Fitting a minibinder to phosphoglycolate phosphatase

The surface our binder covered lay on phosphoglycolate phosphatase from a Gammaproteobacteria bacterium. It consisted mostly of loops, offering proline rings, a phenylalanine, an aspartate and exposed backbone groups. All structures and outcomes here were computational predictions, never checked by experiment.

The target: MSAQSLVQTRCVMFDLDGTLVDSAPDIAISMNKMLLELNFPPHDLAQVRDWIGNGAGRLIKRALTGQLDGEPPEGLFKQAHQLFFDIYEQHIHVESAMYPGVLEGLMALREQSYILACITNKPRRFTPPLMEAFKIDHFFDYLICGDDLTVKKPDPQVLQAILKQTNLSPQQAIMVGDSASDIKAAQLANMKSFCVSYGYHQGKGVDALGADYIIDSIAEIPQYLLSTA

The starting binder, 87 residues long: MPMSRREIGRWRVEHLKRMPPEARREYRRSLLRAVREALESGRVDPDDARDLIEAAKRYARSDDPDDVELLEEVKRAYLAVVERARR

Here is the predicted structure of the unmutated complex.
């Protein structure tokens, strides 16, 4: 795959948590409130960052079991799920912050008429309020949240849905994310991928995720798309 | 059906016993670090800080040097909360 593959880019797809917004502090606060209410010990922020990326259900199961693939009793999970959703909804952007360069990058891509999409495993209940709080909602022509389809990342269908709606080929789109689920979704969709170095890598080194490009800021993306033209 | 507090507590104890030793160690360290973070946040009053440090003391193992070190960090953060409240 040569530099020529980026010259055809017309659509840029973004993850939210760990890519555009550092939401881990508010997630950790809400998770620890849920855990304390259930008489569980809390988890530190670094651990919570490693658990984000595979949807709210898996996140809550990780919090309850302390294990990436752990399965709590269904009754406990339902209690925790309700508590977390209610708590987090009221703390969506207290400690969260947009990463440096995100606004600049989104503005530059919009000015050059790229189609922008946000593809997140975050539930729809939380995603528009978070994007609105940071005033980045208006940049995106498309939004797919973690509970919108029967599948979520790393399933490529969430990316392919955007390709179908825009009538674009995989070579005309890129996926920008921070975790293995983003990179794998792109690979399975035959799309190029960018991984941000500052995001949530779930305990892996950023080089081990297998992205086509590694960047330190969203603001770097326009250069990559233009330099390959 | 919601689980009672007693049912939840029983499940948690048995679950921790079934965890591999290294996973159990990391679970304790995450707790100790979380307590330190809370105490360092500046958002905890002395009564809540007392509850947090008592929890940290219950979970830290005196025979684990990393737990001892983390607990000392927790104790220092606790003292800072108490000193700030005296002003």
């Amino acid at each position: 795959m040569s530099a020529q593959s980026l010259v055809q880019t017309r659509c840029v797809m973004f993850d939210l948590d760990g890519t555009l917004v550092d939401s881990a502090p508010d997630i950790a606060i809400s998770m620890n409130k849920m855990l304390l209410e259930l008489n569980f010990p809390p988890h530190d922020l670094a651990q919570v960052r490693d658990w984000i990326g595979n949807g709210a259900g898996r996140l809550i199961k990780r919090a309850l079991t302390g294990q990436l693939d752990g399965e709590p009793p269904e009754g406990l999970f339902k209690q925790a799920h309700q508590l977390f959703f209610d708590i987090y909804e009221q703390h969506i952007h207290v400690e969260s912050a947009m990463y440096p360069g995100v606004l600049e990058g989104l503005m530059a891509l919009r000015e050059q008429s790229y189609i922008l999409a946000c593809i997140t495993n975050k539930p729809r209940r939380f995603t528009p309020p978070l994007m609105e709080a940071f005033k980045i909602d208006h940049f995106f022509d498309y939004l797919i949240c973690g509970d919108d389809l029967t599948v979520k990342k790393p399933d490529p269908q969430v990316l392919q849905a955007i390709l179908k709606q825009t009538n674009l080929s995989p070579q005309q789109a890129i996926m920008v994310g921070d975790s293995a689920s983003d990179i794998k979704a792109a690979q399975l969709a035959n799309m190029k991928s960018f991984c941000v170095s500052y995001g949530y890598h779930q305990g892996k080194g950023v080089d081990a995720l297998g992205a086509d490009y590694i960047i330190d800021s969203i603001a770097e993306i326009p250069q990559y798309l233009l330099s390959t033209a | 059906m919601p689980m009672s507090r007693r049912e939840i507590g029983r499940w948690r104890v048995e679950h921790l016993k079934r965890m591999p030793p290294e996973a159990r160690r990391e679970y304790r360290r995450s707790l100790l670090r979380a307590v330190r973070e809370a105490l360092e946040s500046g958002r905890v009053d002395p009564d809540d800080a007392r509850d947090l440090i008592e929890a940290a003391k219950r979970y830290a193992r005196s025979d684990d040097p990393d737990d001892v070190e983390l607990l000392e960090e927790v104790k220092r953060a606790y003292l800072a909360v108490v000193e700030r409240a005296r002003r």

The binder's first helix lay against target F40, T65 and L76, and its second followed the target loop from P41 to D44. Each variant was made from the current lead, initially this starting design, and compared with it.

Variant 1. Changing P to R at position 2 and A to E at position 34 was predicted to destabilize the complex greatly. P2 had touched target Q79, and A34 had nestled against target P42, H43 and D44. No reliable binding arrangement emerged, but glutamate may have brought unwelcome bulk and charge beside that aspartate.

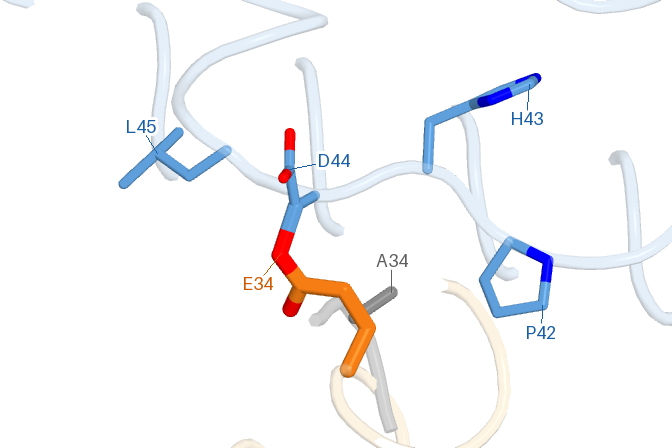
A to E at position 34 near target P42, H43 and D44, with the old side chain gray, the new orange and the target blue. Only one of the repeated predictions is pictured each time, with dashes for its possible hydrogen bonds; the text goes by what most predictions agree on, which may be fewer bonds.

Variant 2. With A to L at position 34 and E to R at position 37, predicted binding went far down. Arginine might have suited target D44 better than the like-charged E37 did, but E37 had also hydrogen-bonded to target L45's backbone. The model could not place this variant confidently, leaving either change suspect.

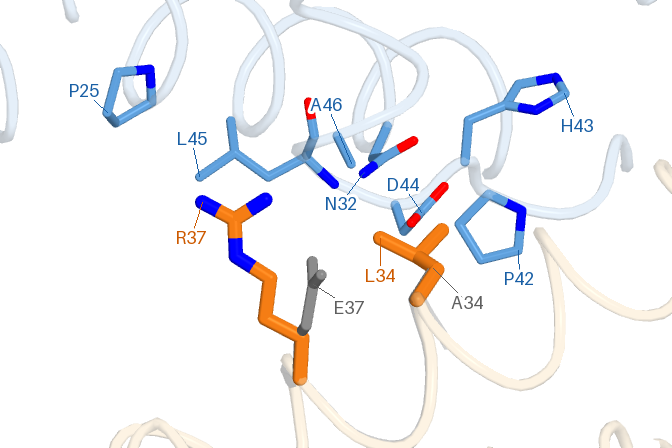
A to L at position 34 and E to R at position 37, overlaid on the earlier pose near target P42 to A46.

Variant 3. The model suggested that P to L at position 2 and A to T at position 34 left affinity much lower, with no dependable placement. Even threonine's small branch may have crowded target P42 to D44, although replacing the proline beside target Q79 could also have mattered.

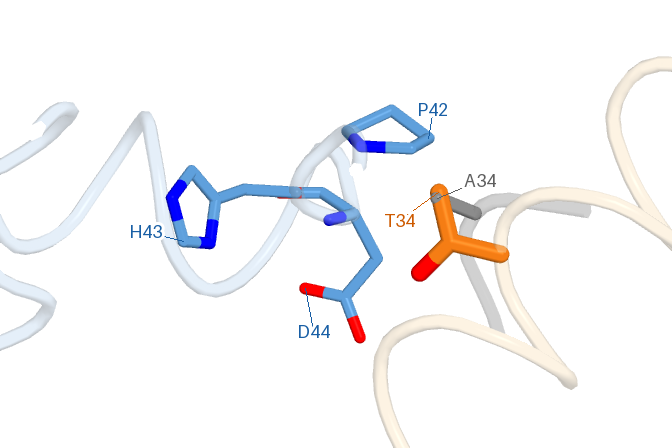
A to T at position 34, beside target P42, H43 and D44.

Variant 4. When we put in P to E at position 2, Y to R at position 27 and E to R at position 37, predicted affinity fell steeply. Y27 had rested on target P41, H43 and G66, a surface that plausibly favored a ring over a flexible, charged chain. The new contacts were too uncertain to read.

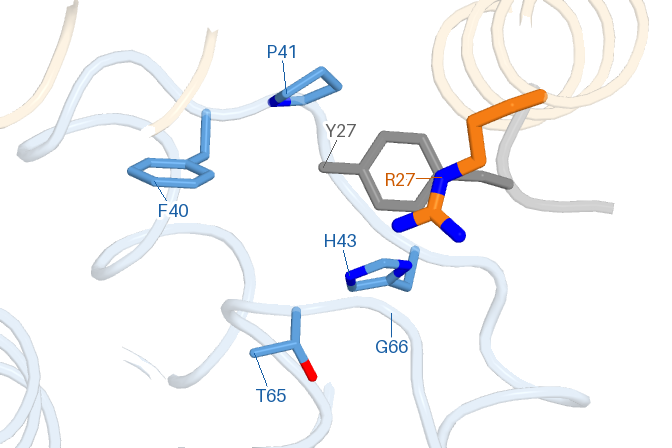
Y to R at position 27, near target P41, H43 and G66.

Variant 5. Together, P to L at position 20 and S to M at position 30 strongly destabilized the modelled complex. P20 had only grazed target Q67, whereas S30 had hydrogen-bonded to target H43 and D44. Methionine lacked the hydroxyl and perhaps the room, though no trustworthy structure showed this.

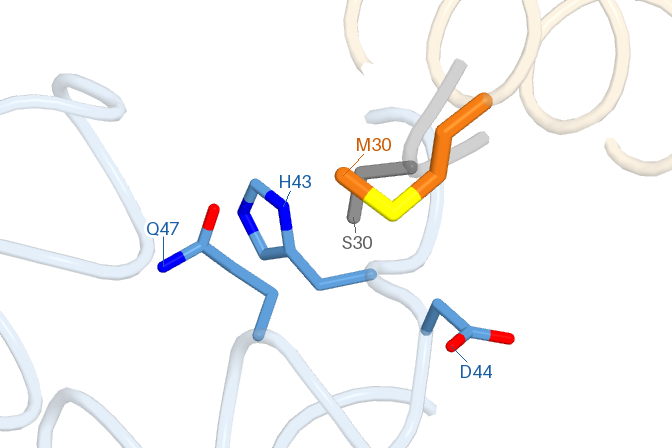
S to M at position 30, near target H43, D44 and Q47.

Variant 6. With M to D at position 1, E to R at position 26 and Y to W at position 59, predicted binding went up. Position 1 still only brushed target G75, and neither R26 nor W59 made steady contact. Elsewhere, binder L71, K75 and Y78 gained packing on target P41, N39 and L36, respectively, while binder R43 lost its salt bridge to target E95. The benefit may have been indirect, and all three changes entered the current lead.

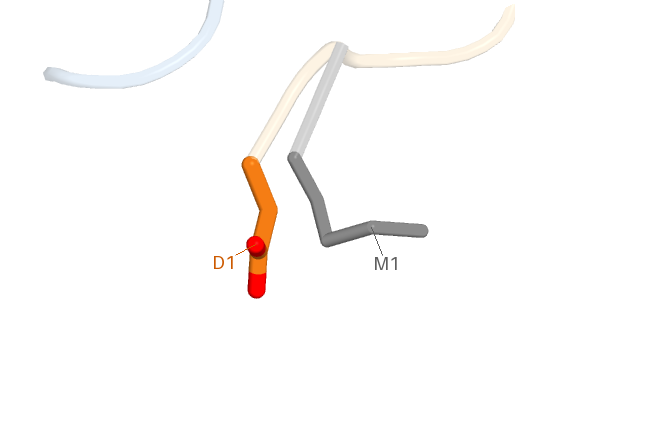
M to D at position 1, with no target residue close enough to draw.

Variant 7. The model suggested that M to Q at position 19 and L to Q at position 71 left affinity far lower. Q19 traded packing on target Q67 for a hydrogen bond, while Q71 lost leucine's contact with target P41. Binder S30 and E37 also loosened around target D44. The new bond apparently could not repay these losses.

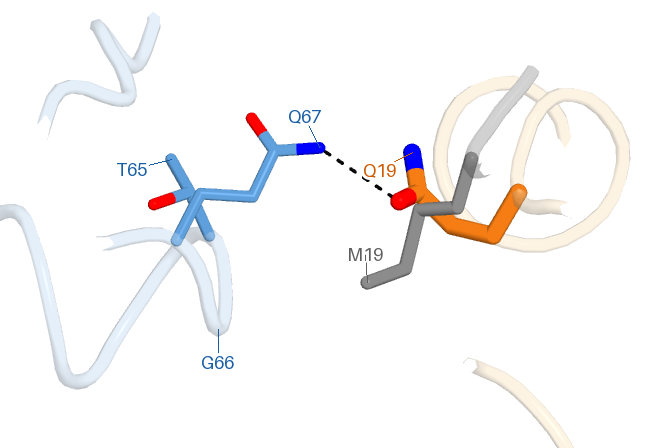
M to Q at position 19, beside target T65, G66 and Q67.

Variant 8. When we introduced H to N at position 15 and A to Y at position 23, computed affinity dropped sharply, and no convincing complex formed. H15 had both packed on target T65 and bonded to its backbone, a double job perhaps beyond the shorter asparagine. Tyrosine also added bulk where alanine had skimmed target Q67.

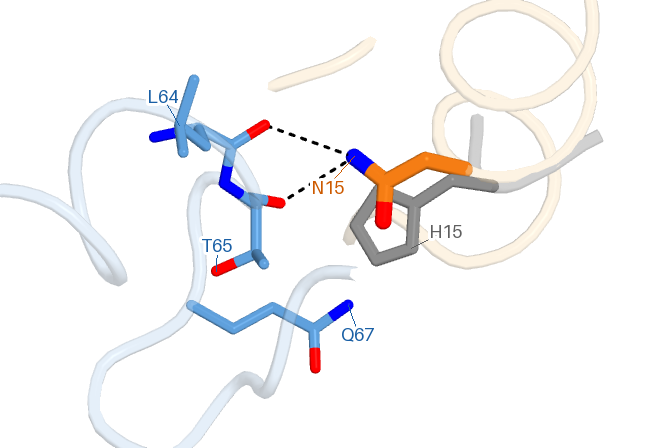
H to N at position 15, near target L64, T65 and Q67.

Variant 9. Pairing H to F at position 15 with Y to W at position 27 was predicted to destabilize the complex severely. Phenylalanine could not supply histidine's hydrogen bond to target T65, and tryptophan enlarged the ring against target P41 and H43. Without a credible placement, their effects could not be separated.

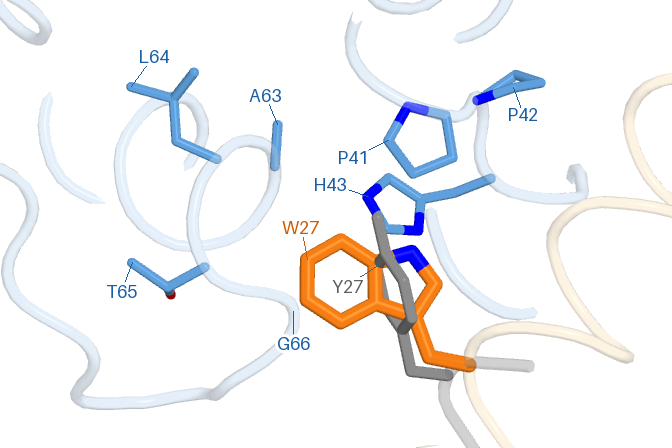
Y to W at position 27, near target P41, H43 and T65.

Variant 10. With R to F at position 33 and E to D at position 72, predicted binding went well down. F33 still packed on target D44 but could not keep arginine's salt bridge, and binder S30 lost hydrogen bonds there too. D72 gave up only a faint contact with target N39, so the missing positive charge seemed the likelier cause.

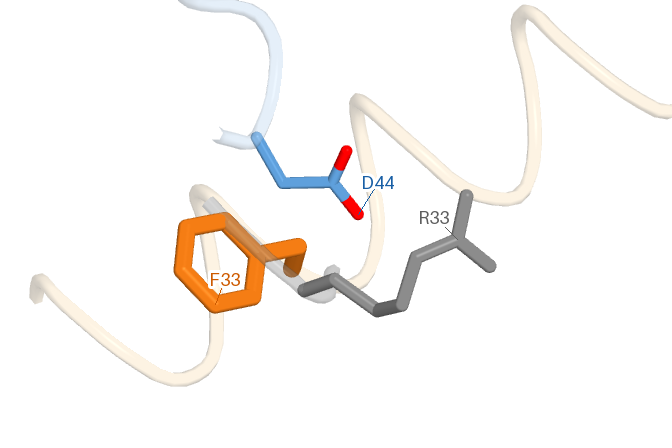
R to F at position 33, beside target D44.

Variant 11. The model suggested that M to L at position 3 and Y to I at position 27 left affinity much lower, with the binder's position unresolved. M3 had lain across target P73, G75 and L76, and Y27 against target P41 and H43. Both replacements were hydrophobic, but their branched shapes may have fitted poorly.

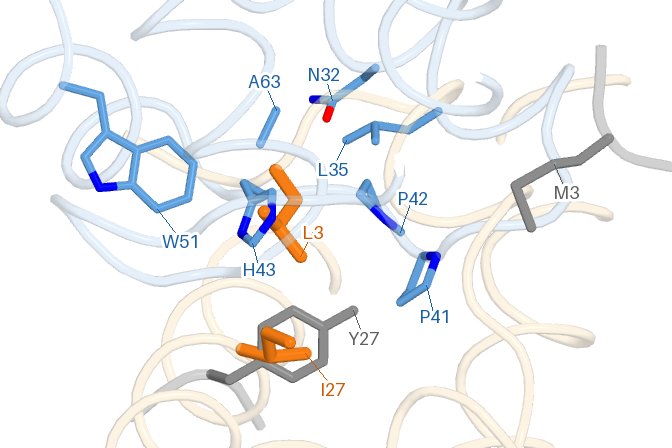
M to L at position 3 and Y to I at position 27, overlaid on the earlier pose, with target P41, H43 and W51 among those drawn.

Variant 12. When we combined Y to W at position 27 with L to A at position 31, predicted affinity rose. W27 kept tyrosine's packing, added target T65 and G66, and made hydrogen bonds to target H43 and the backbone of P41 and P42. A31 kept target P42 but released P41, which binder W59 now reached. Unlike in variant 9, tryptophan had H15 intact and a smaller neighbor one helical turn away, and either may have helped. Both changes joined the current lead.

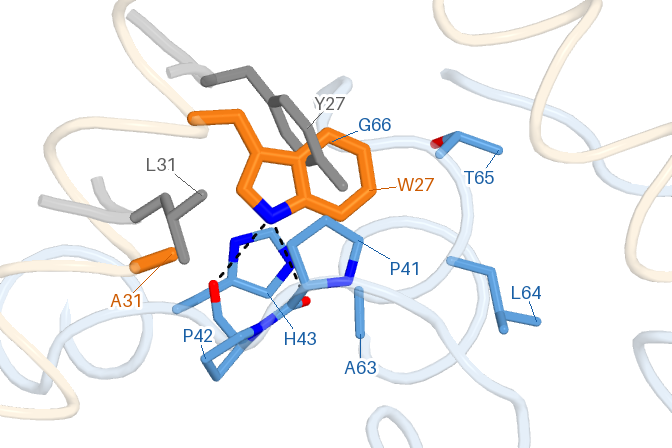
Y to W at position 27 and L to A at position 31, near target P41 to H43 and T65.

Variant 13. Changing R to V at position 12 and K to S at position 75 greatly destabilized the predicted complex. V12 still touched target F40 but lost arginine's hydrogen bond to target N39's backbone, and S75 no longer packed on target L36. Binder W27 lost its bonds to the target prolines, suggesting that the shorter side chains let the interface shift.

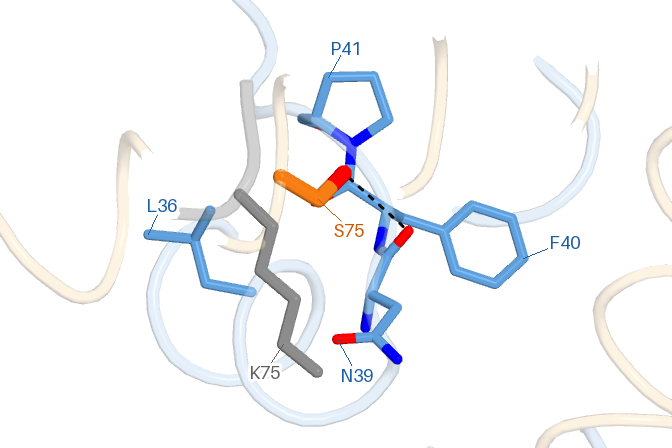
K to S at position 75, with the old binder overlaid on the new pose, near target L36 and N39 to P41.

Variant 14. With R to S at position 5, S to N at position 30 and W to V at position 59, computed binding went down heavily. S5 lost the bond to target E37's backbone, N30 packed on target D44 without serine's hydrogen bonds, and V59 no longer reached target P41. Any of these losses could have contributed.

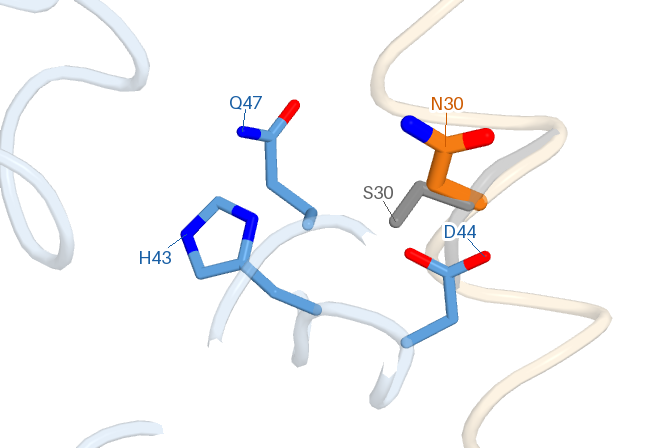
S to N at position 30, near target H43, D44 and Q47.

Variant 15. The model suggested that M to F at position 3, R to N at position 5 and R to K at position 33 left affinity far lower. The old residues had engaged target L76, E37 and D44, respectively. Lysine preserved the charge, but with no secure placement the contacts could not explain the drop.

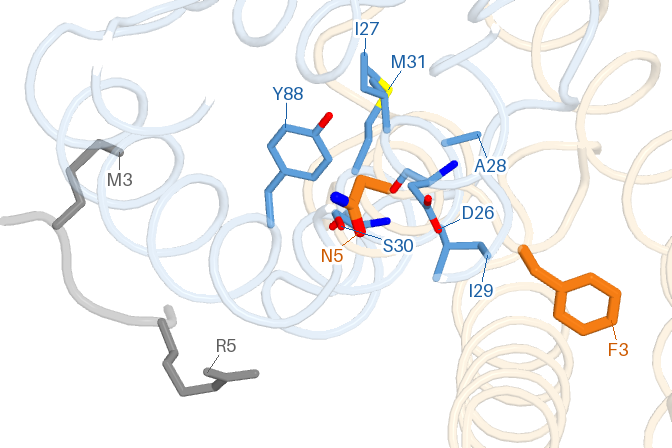
M to F at position 3 and R to N at position 5, overlaid on the earlier pose, with target D26 to M31 and Y88.

Variant 16. When we made I to N at position 8, A to L at position 34 and E to K at position 83, predicted affinity fell a long way. N8 traded packing on target F40 for a bond to target Q79, and K83 lost the salt bridge to target K33. L34 kept alanine's contacts, but binder S30 and E37 lost backbone bonds nearby, as though leucine had wedged the helix away.

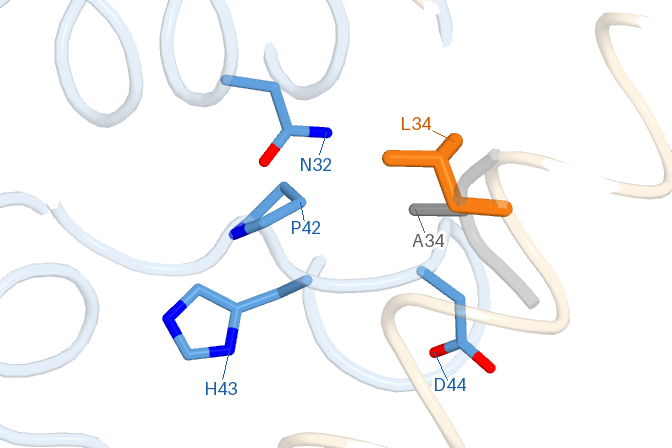
A to L at position 34, near target P42, H43 and D44.

Variant 17. The pair S to G at position 30 and V to A at position 68 was predicted to stabilize the complex. G30 gave up serine's side-chain bonds but kept the backbone-to-backbone bond with target D44, and position 68 made no steady contact either way. Binder R12 gained a bond to target L38's backbone, and A31 reached target P41. Given the results with methionine and asparagine, small size may have mattered more than the hydroxyl. Both changes were kept.

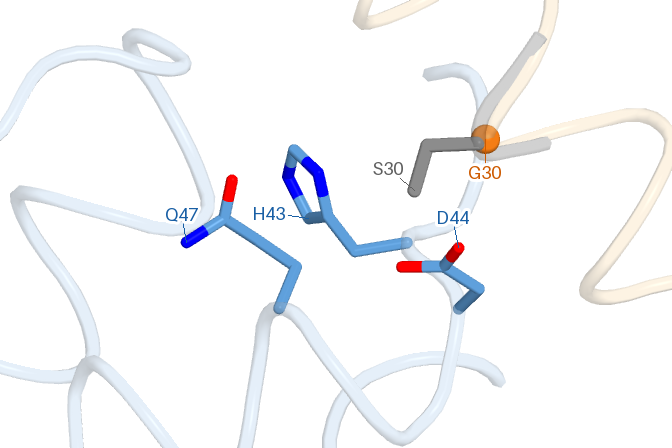
S to G at position 30, near target H43, D44 and Q47.

Variant 17 was the best design overall, with a confidently modelled interface and much stronger predicted binding than the start. It carried the changes from variants 6, 12 and 17.

Its sequence: DPMSRREIGRWRVEHLKRMPPEARRRWRRGALRAVREALESGRVDPDDARDLIEAAKRWARSDDPDDAELLEEVKRAYLAVVERARR

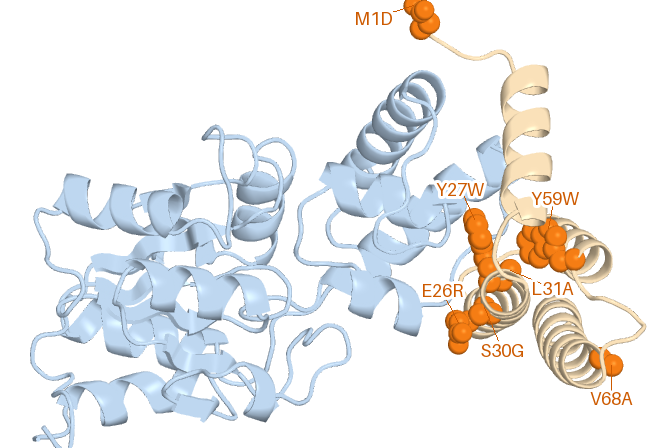
The final complex, with the target pale blue, the binder pale orange and side chains that differ from the start as orange spheres.

So what did this target want? Because changes always came in groups, the lessons for single positions remained inferences. The predictions favored hydrophobic M3, I8 and W11 over the target patch spanning F40, P73 and L76, with W27 and W59 against target P41. They favored side chains that both packed and hydrogen-bonded: R12 at target L38 and N39, H15 at target T65, and R33 with its salt bridge to target D44. Along target P41 to D44, they favored small residues, namely G30, A31 and A34. What they argued against was adding bulk at positions 30 and 34, losing the ring at 27, stripping the bonding groups from 12, 15 or 33, and trading hydrophobic packing for a polar side chain.